Reading a minibinder interface on a thioredoxin family protein

A valine sits on the face of a helix, a small greasy spot with an arginine and an aspartate one turn back and a glycine one turn ahead. It marks the middle of our binding site on a thioredoxin family protein from Actinomycetota. The site continues through a short loop to the edge of a strand.

The target sequence: MRIDLLHVADCPNLVVSRDRVVMALGRAGAAATVHEREVTTPEEAERSGMSGSPTILIDGLDPFRGAGPSLTCRLYRSGDTVEGAPPLDALIEAFTR

The starting design, an 87-residue minibinder: SKARKEANKILSNAFNEMFRLAGSKAKVKFVYVDPSKEKLLKIKKRLLKNGYSEDSEDFKSLPEEKKKKIKEVKKKALKEIKEVLSQ

Predicted starting complex, target first:
Amino acid sequence: MRIDLLHVADCPNLVVSRDRVVMALGRAGAAATVHEREVTTPEEAERSGMSGSPTILIDGLDPFRGAGPSLTCRLYRSGDTVEGAPPLDALIEAFTR
Amino acid sequence: SKARKEANKILSNAFNEMFRLAGSKAKVKFVYVDPSKEKLLKIKKRLLKNGYSEDSEDFKSLPEEKKKKIKEVKKKALKEIKEVLSQ
């Protein structure tokens, strides 16, 4: 499968997102190519499908159903918590399908 | 850049060996991710440090022989990445 990690310049959640993608691949036993791309303009966000930074795409599809193209910080919900990076358990689940 | 592609290949190979040592069937190929050699090294060093880190459950649960081999894989990969990106 193809994984795209889309982000803005100096995204504070990029380091943890990189780590979680690799950890989730290991836990899921999945095979993937990992592409990382910096998105800088609204037009690029629309073309790429970045719905806030960071965005994960699996074969071009957002498993977390982003709200539409955006260069802003993205929020991810896990139960009662909200954070700026995709939750590990949700990534494992998305990569297992 | 040829150096950046080679650094990504070294990192991919290191993680695939660590996956295998840890009993995972995972396979990864990293594609070009950074604009400068200094940022590339920092990012890849961080990924190698954090992958199967000594305080993680994915590492702690392994036999000592596998733990030793994973540490060796990390050291070798970091050395090779530094050499490639210093060109």
């Amino acid at each position: 499968m193809r994984i795209d990690l889309l982000h803005v310049a100096d995204c504070p959640n990029l380091v943890v997102s990189r780590d979680r993608v690799v950890m989730a691949l290991g836990r899921a036993g999945a095979a993937a190519t990992v592409h990382e791309r910096e998105v800088t303009t609204p037009e690029e966000a629309e073309r790429s499908g970045m719905s806030g930074s960071p965005t994960i795409l699996i074969d071009g599809l957002d498993p977390f159903r982003g709200a539409g193209p955006s260069l802003t910080c993205r929020l991810y919900r896990s139960g009662d918590t909200v954070e700026g990076a995709p939750p590990l358990d949700a990534l494992i689940e998305a990569f297992t399908r | 850049s040829k150096a950046r592609k080679e650094a990504n290949k070294i990192l991919s190979n290191a993680f695939n060996e660590m996956f295998r040592l840890a009993g995972s069937k995972a396979k990864v190929k990293f594609v070009y991710v950074d604009p400068s050699k200094e940022k590339l090294l920092k990012i890849k060093k961080r990924l190698l440090k954090n992958g199967y880190s000594e305080d993680s459950e994915d590492f702690k649960s392994l036999p000592e022989e596998k733990k030793k081999k994973i540490k060796e894989v990390k050291k070798k990969a970091l050395k090779e990445i530094k050499e490639v990106l210093s060109q």

Structures and outcomes here are all computed, so every verdict on binding is a prediction rather than a measurement.

The valine is the target's V22. The binder covers its helix with side chains from several segments, while binder residues 27 to 31 pair with the target's strand through backbone hydrogen bonds. Each mutant carries one swap, chosen by a script, and is compared with the reference, the best design so far. Swaps always name binder residues.

Problem: K25, in a binder loop, only grazes the target's G29. Would K25T hurt binding?

Solution: No, likely no real effect. The threonine forms a hydrogen bond to the backbone of G29, but that brings no clear predicted gain, perhaps because water already serves this backbone about as well.

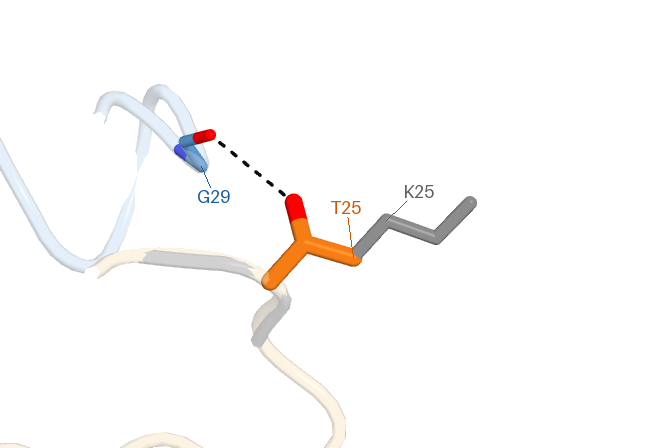
K25T beside the target's G29, with the old side chain in gray, the new one in orange and target residues in blue. Here and below, any dashes link polar atoms that lie close in one sampled model; some don't hold up in repeat predictions, and the text doesn't count them.

Problem: D58, in the binder's third helix, forms a salt bridge with the target's R27. Following D58N, how does binding compare with the reference?

Solution: It is predicted to be worse. Asparagine keeps the shape but drops the charge, and hardly reaches R27. Elsewhere, the binder's R46 gains a salt bridge to the target's D19, and its F30 loses contact with V34. The negative charge opposite R27 seems worth keeping.

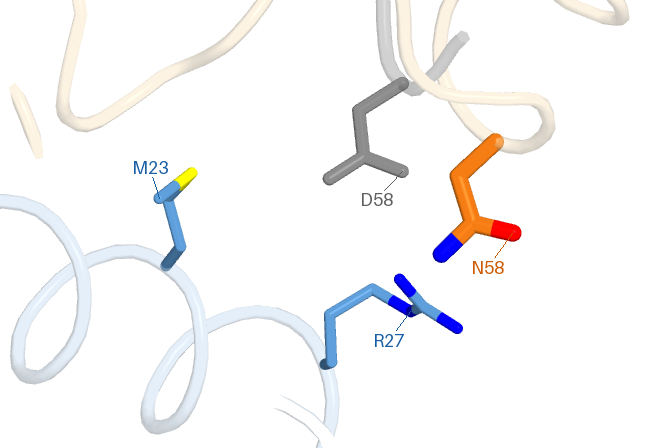
D58N with the target's M23 and R27.

Problem: F19, in the binder's first helix, lies against the target's V22 and G26. Is binding lower or higher after F19H?

Solution: Much lower, in the prediction. Histidine only skims both residues, and a new backbone hydrogen bond from the binder's V33 to the target's E36 does not compensate. Glycine leaves a flat patch on a helix, which a smaller, polar ring probably covers poorly.

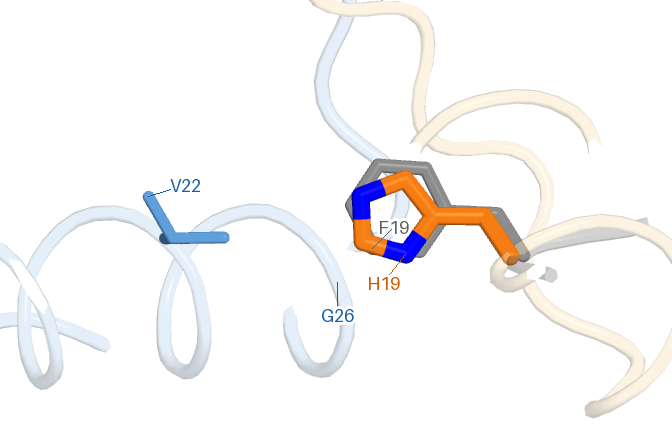
F19H with the target's V22 and G26.

Problem: F19M puts a flexible, nonpolar chain in place of that same ring over V22 and G26. Does it help or hurt?

Solution: It is predicted to hurt badly. Methionine loses V22 and just brushes G26, although the binder's L47 now reaches V22. Being greasy is apparently not enough, and the broad, rigid shape of the ring may matter too.

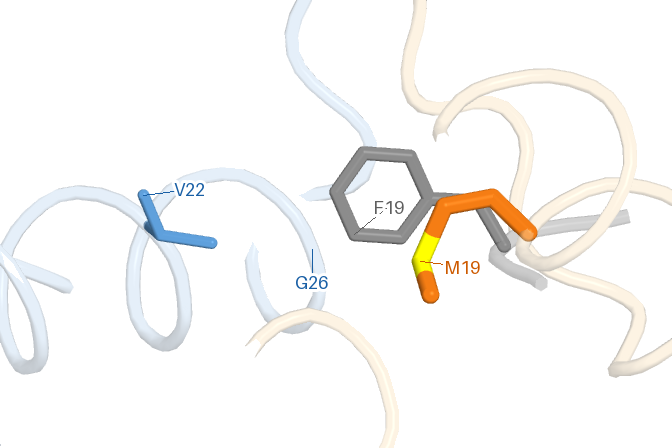
F19M with the target's V22 and G26.

Problem: F19Y adds a hydroxyl to the ring that rests on V22 and G26. Would it hurt binding?

Solution: Yes, it is predicted to hurt a great deal. The binder shifts, and tyrosine lies against the target's R18, D19 and V22, hydrogen bonding to D19. The binder's F15 moves from V22 to R18, and its S24 and A26 lose their holds on G26 and G29. The original pose may have no place for a hydroxyl. The reference keeps F19.

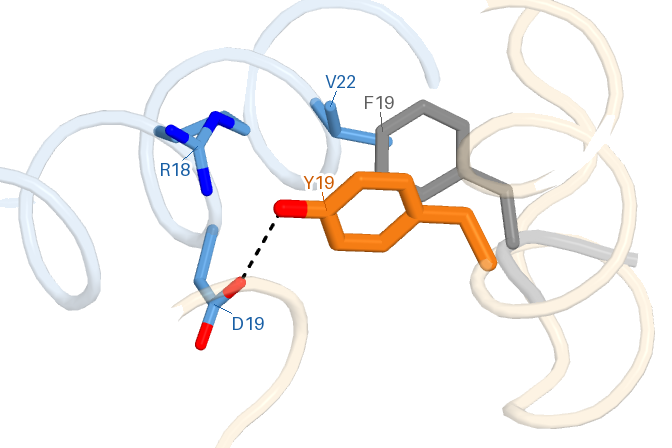
F19Y with the target's R18, D19 and V22, the old binder overlaid on the new pose.

Problem: L47, in the binder's second helix, leans on the target's R18. Following L47H, how does the mutant compare with the reference?

Solution: It is expected to bind comparably. Histidine also leans on R18, while the binder's I43 loses touch with it. Arginine offers both a carbon stem and a polar tip, which may explain why either neighbor will do.

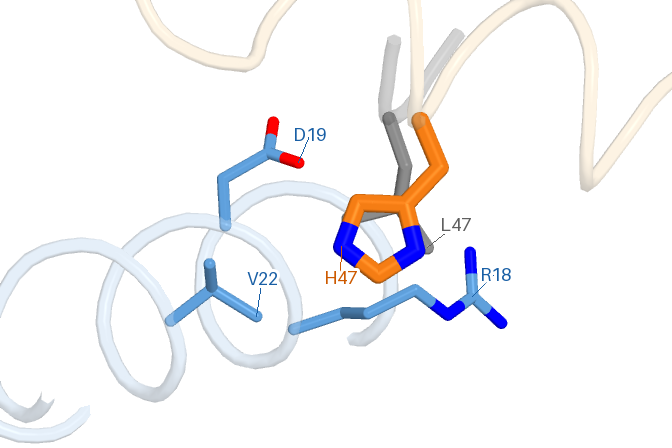
L47H with the target's R18, D19 and V22.

Problem: G51, in a loop after the binder's second helix, has no lasting contact with the target. Is binding lower or higher after G51I?

Solution: Higher, by prediction. Isoleucine settles against the target's D19, V22 and M23, and the binder's L47 now touches V22 as well. The likely gain comes from burying nonpolar surface that glycine left uncovered. This mutant becomes the reference.

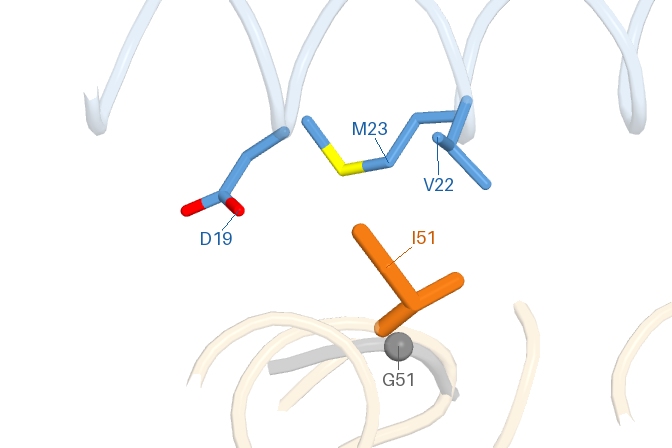
G51I with the target's D19, V22 and M23.

Problem: F15, in the binder's first helix, rests on the target's V22. Does F15M help or hurt?

Solution: Neither, as modelled. Methionine keeps the V22 contact, while the binder's F19 gains contact with V22 and its V28 with V34. Unlike position 19, this spot seems content with a flexible nonpolar chain.

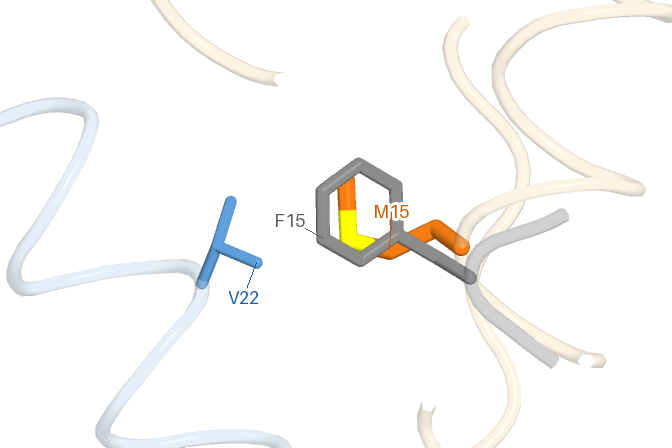
F15M with the target's V22.

Problem: R46, in the binder's second helix, makes only light contact with the target's V15. Would R46K hurt binding?

Solution: No, likely no real effect. Lysine sits more firmly against V15. Both side chains have a carbon stem and a positive tip, so a similar prediction is unsurprising.

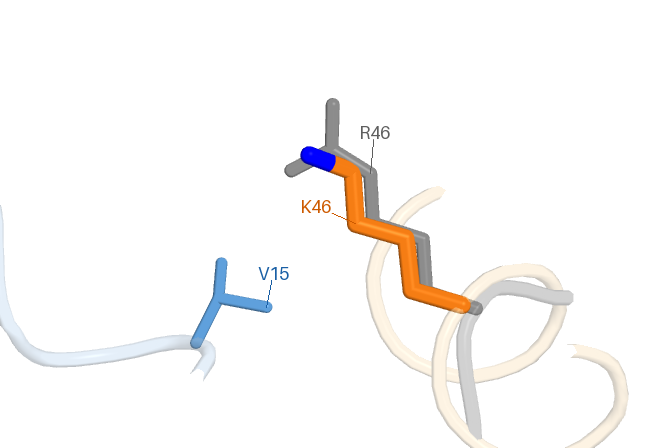
R46K with the target's V15.

Problem: K29, on the binder's strand, makes backbone hydrogen bonds with the target's A32 and V34 and touches T33. Following K29E, how does binding compare with the reference?

Solution: The prediction is comparable, despite the reversed charge. Glutamate preserves all of those contacts. Strand pairing works through the backbone, which probably leaves the side chain free to vary.

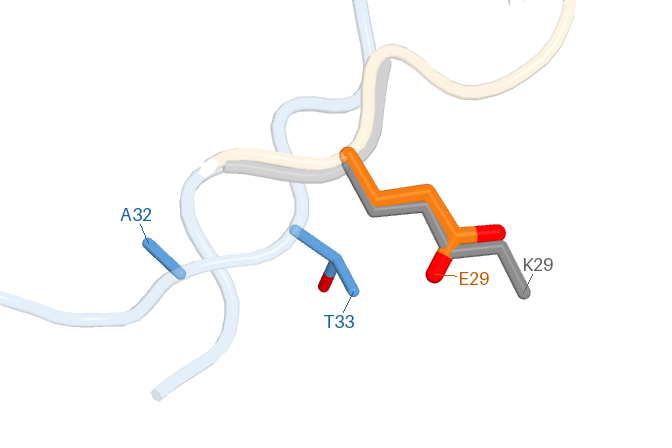
K29E with the target's A32 and T33.

Problem: S24, in the loop leading to the binder's strand, nestles against the target's G26 and hydrogen bonds to its backbone. Is binding lower or higher after S24I?

Solution: Far lower, in the prediction. The mutant cannot be placed reliably on the target, so there are no new contacts to read. Isoleucine lacks the hydroxyl and adds bulk, and either change could spoil such a close approach.

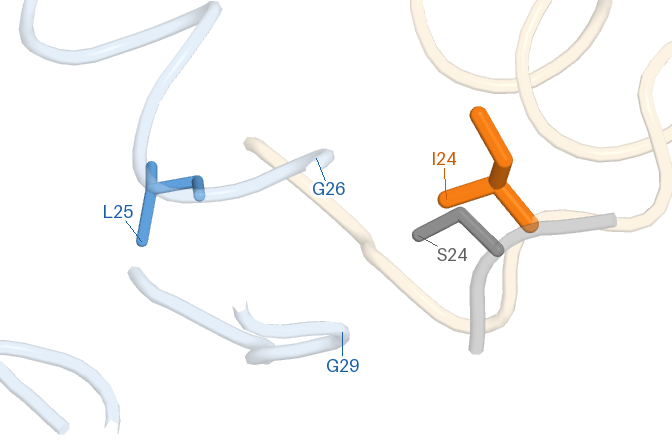
S24I with the target's L25, G26 and G29.

Problem: A26, in the same binder loop, sits against the target's G29. Does A26L help or hurt?

Solution: It is predicted to hurt severely, and here too the position of the binder is uncertain. A plausible reading is that alanine fits where the chains run close together, and leucine would push them apart just where the strands begin to pair.

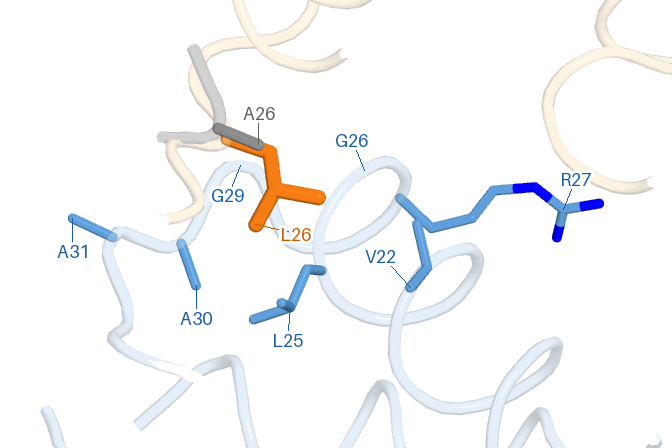
A26L overlaid on the reference pose, with the target's V22, L25, G26, R27, G29, A30 and A31.

Problem: F30, on the binder's strand, touches the target's V22 and V34. Would F30V hurt binding?

Solution: No, little change is expected. Valine only grazes V34, and the binder's L47 loses V22. The contacts do not explain why this costs so little, though valine's liking for strands may help.

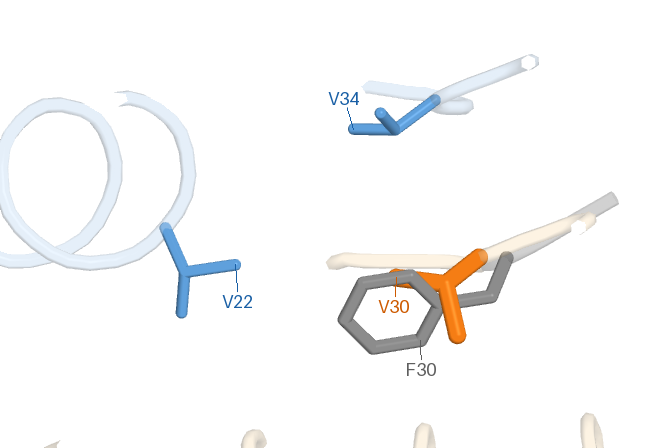
F30V with the target's V22 and V34.

Problem: I51 sits against the target's D19, V22 and M23. Following I51L, how does the mutant compare with the reference?

Solution: It is predicted to bind worse. Leucine keeps V22 and M23 but misses D19, and the binder's L47 slips off V22. The two side chains are the same size and branch at different points, so shape is the likely cause.

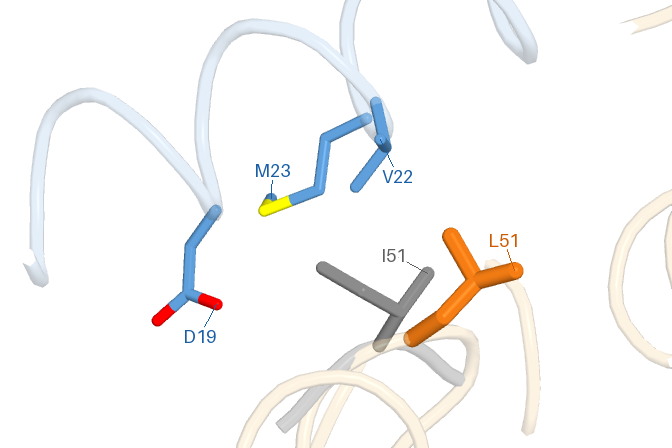
I51L with the target's D19, V22 and M23.

Problem: I51F puts a ring in place of the isoleucine that meets D19, V22 and M23. Is binding lower or higher?

Solution: Neither; the prediction is essentially the same. Phenylalanine contacts only V22, while the binder's V28 picks up V34. Since it also misses D19, that loss alone cannot explain leucine's result. Both isoleucine and phenylalanine preserve the contact between L47 and V22, so fit with the neighbors may matter. The reference keeps I51.

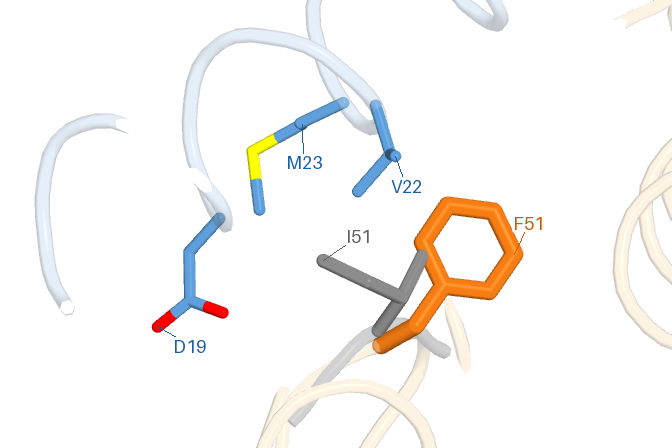
I51F with the target's D19, V22 and M23.

Problem: P35, in the loop after the binder's strand, makes no regular contact with the target. Does P35F help or hurt?

Solution: It helps, according to the model. The ring lies against the target's E36, and the binder's K39 gains a salt bridge with E38. The interface now reaches farther along the target's strand. The gain could come from the ring, the salt bridge or a loop freed from proline. This mutant becomes the reference, carrying both G51I and P35F.

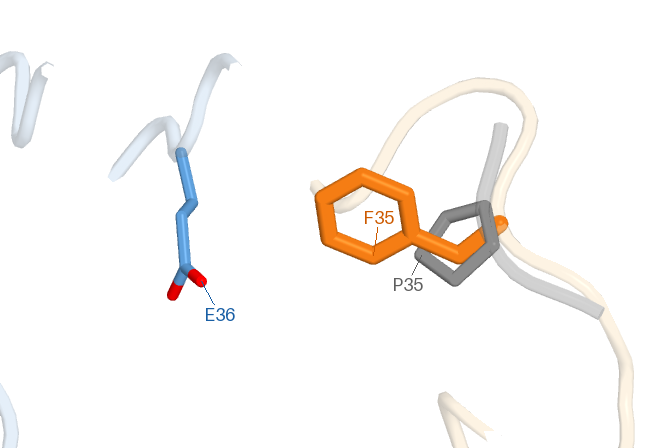
P35F with the target's E36.

Problem: F30W enlarges the binder ring that touches the target's V22 and V34. Would it hurt binding?

Solution: Yes, it is predicted to hurt. Yet tryptophan reaches the target's R18, V21, V22 and V34 and hydrogen bonds to E36, and the binder's V31 and V33 add backbone bonds to E36. Its L47 loses V22, but that also happened harmlessly with F30V. The contacts give no clear explanation. Crowding is possible, since this position tolerates a smaller residue better than a larger one.

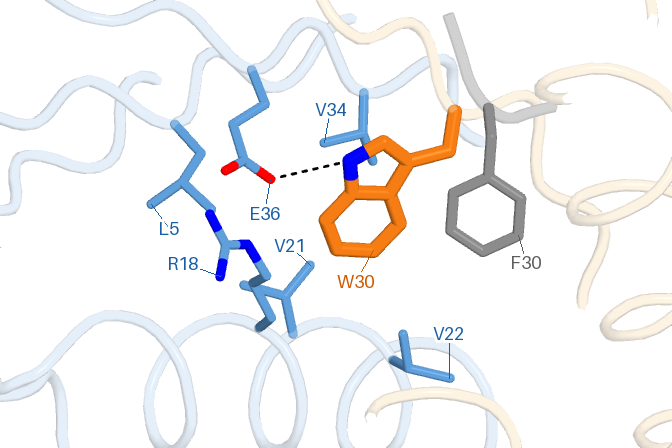
F30W with the target's L5, R18, V21, V22, V34 and E36.

Problem: The binder's R46 rests on the target's V15 in the current reference. Following R46Q, how does binding compare?

Solution: It is expected to be comparable. Glutamine makes only glancing contact with the target's V15, R18 and D19. Together with R46K, this suggests that neither the charge nor the V15 contact contributes much.

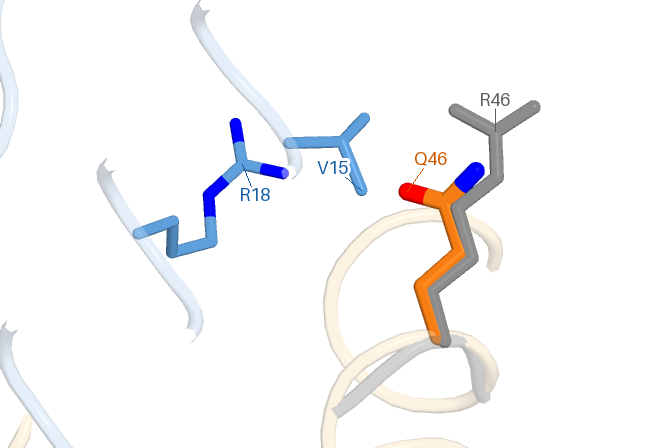
R46Q with the target's V15 and R18.

Problem: K5, early in the binder's first helix, has no persistent contact with the target. Is binding lower or higher after K5R?

Solution: Neither; predicted binding is essentially unchanged. Arginine keeps the charge and also stays clear of the target.

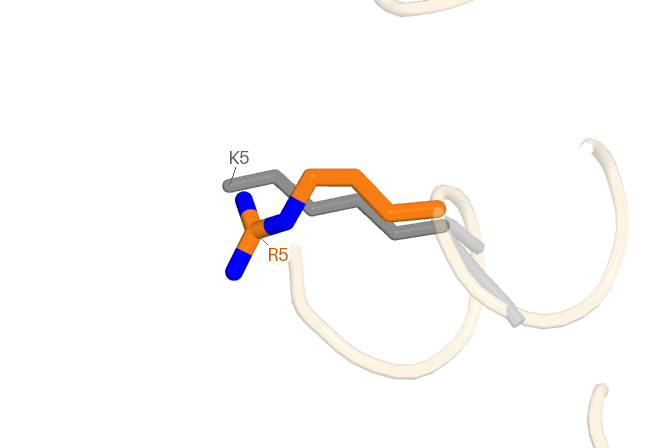
K5R, with no target residue near enough to be drawn.

The best design overall is the start plus G51I and P35F. It is predicted to bind better than the start, and its interface is modelled with confidence.

Its sequence: SKARKEANKILSNAFNEMFRLAGSKAKVKFVYVDFSKEKLLKIKKRLLKNIYSEDSEDFKSLPEEKKKKIKEVKKKALKEIKEVLSQ

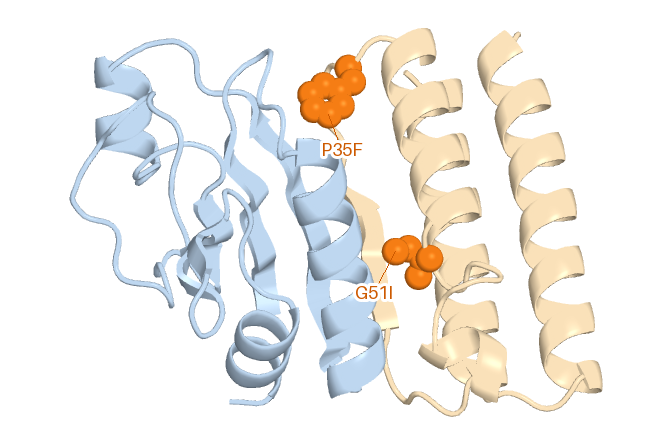
The final complex, with the target in pale blue, the binder in pale orange and the side chains that differ from the start as orange spheres.

So what does this target want? Along its helix, the predictions favor well-fitted nonpolar cover. That means phenylalanine at binder position 19, by the target's G26 and V22, and isoleucine or phenylalanine at 51, over V22. They favor small residues where the binder's loop passes the target's G26 and G29, with serine at 24 and alanine at 26, and a negative charge at 58 facing the target's R27.

Along the target's strand, the favored design keeps the backbone pairing of binder residues 27 to 31 and extends it with F35 against E36 and K39 opposite E38. Binder positions 5, 15, 25, 29, 46 and 47 accept the swaps tried, and 30 accepts valine.

The predictions argue against histidine, methionine or tyrosine at 19, bulk at 24 or 26, a neutral amide at 58, leucine at 51 and tryptophan at 30. Both predicted gains come from positions that had no stable contact with the target, so here the models favor preserving the close fits and building out from their edges.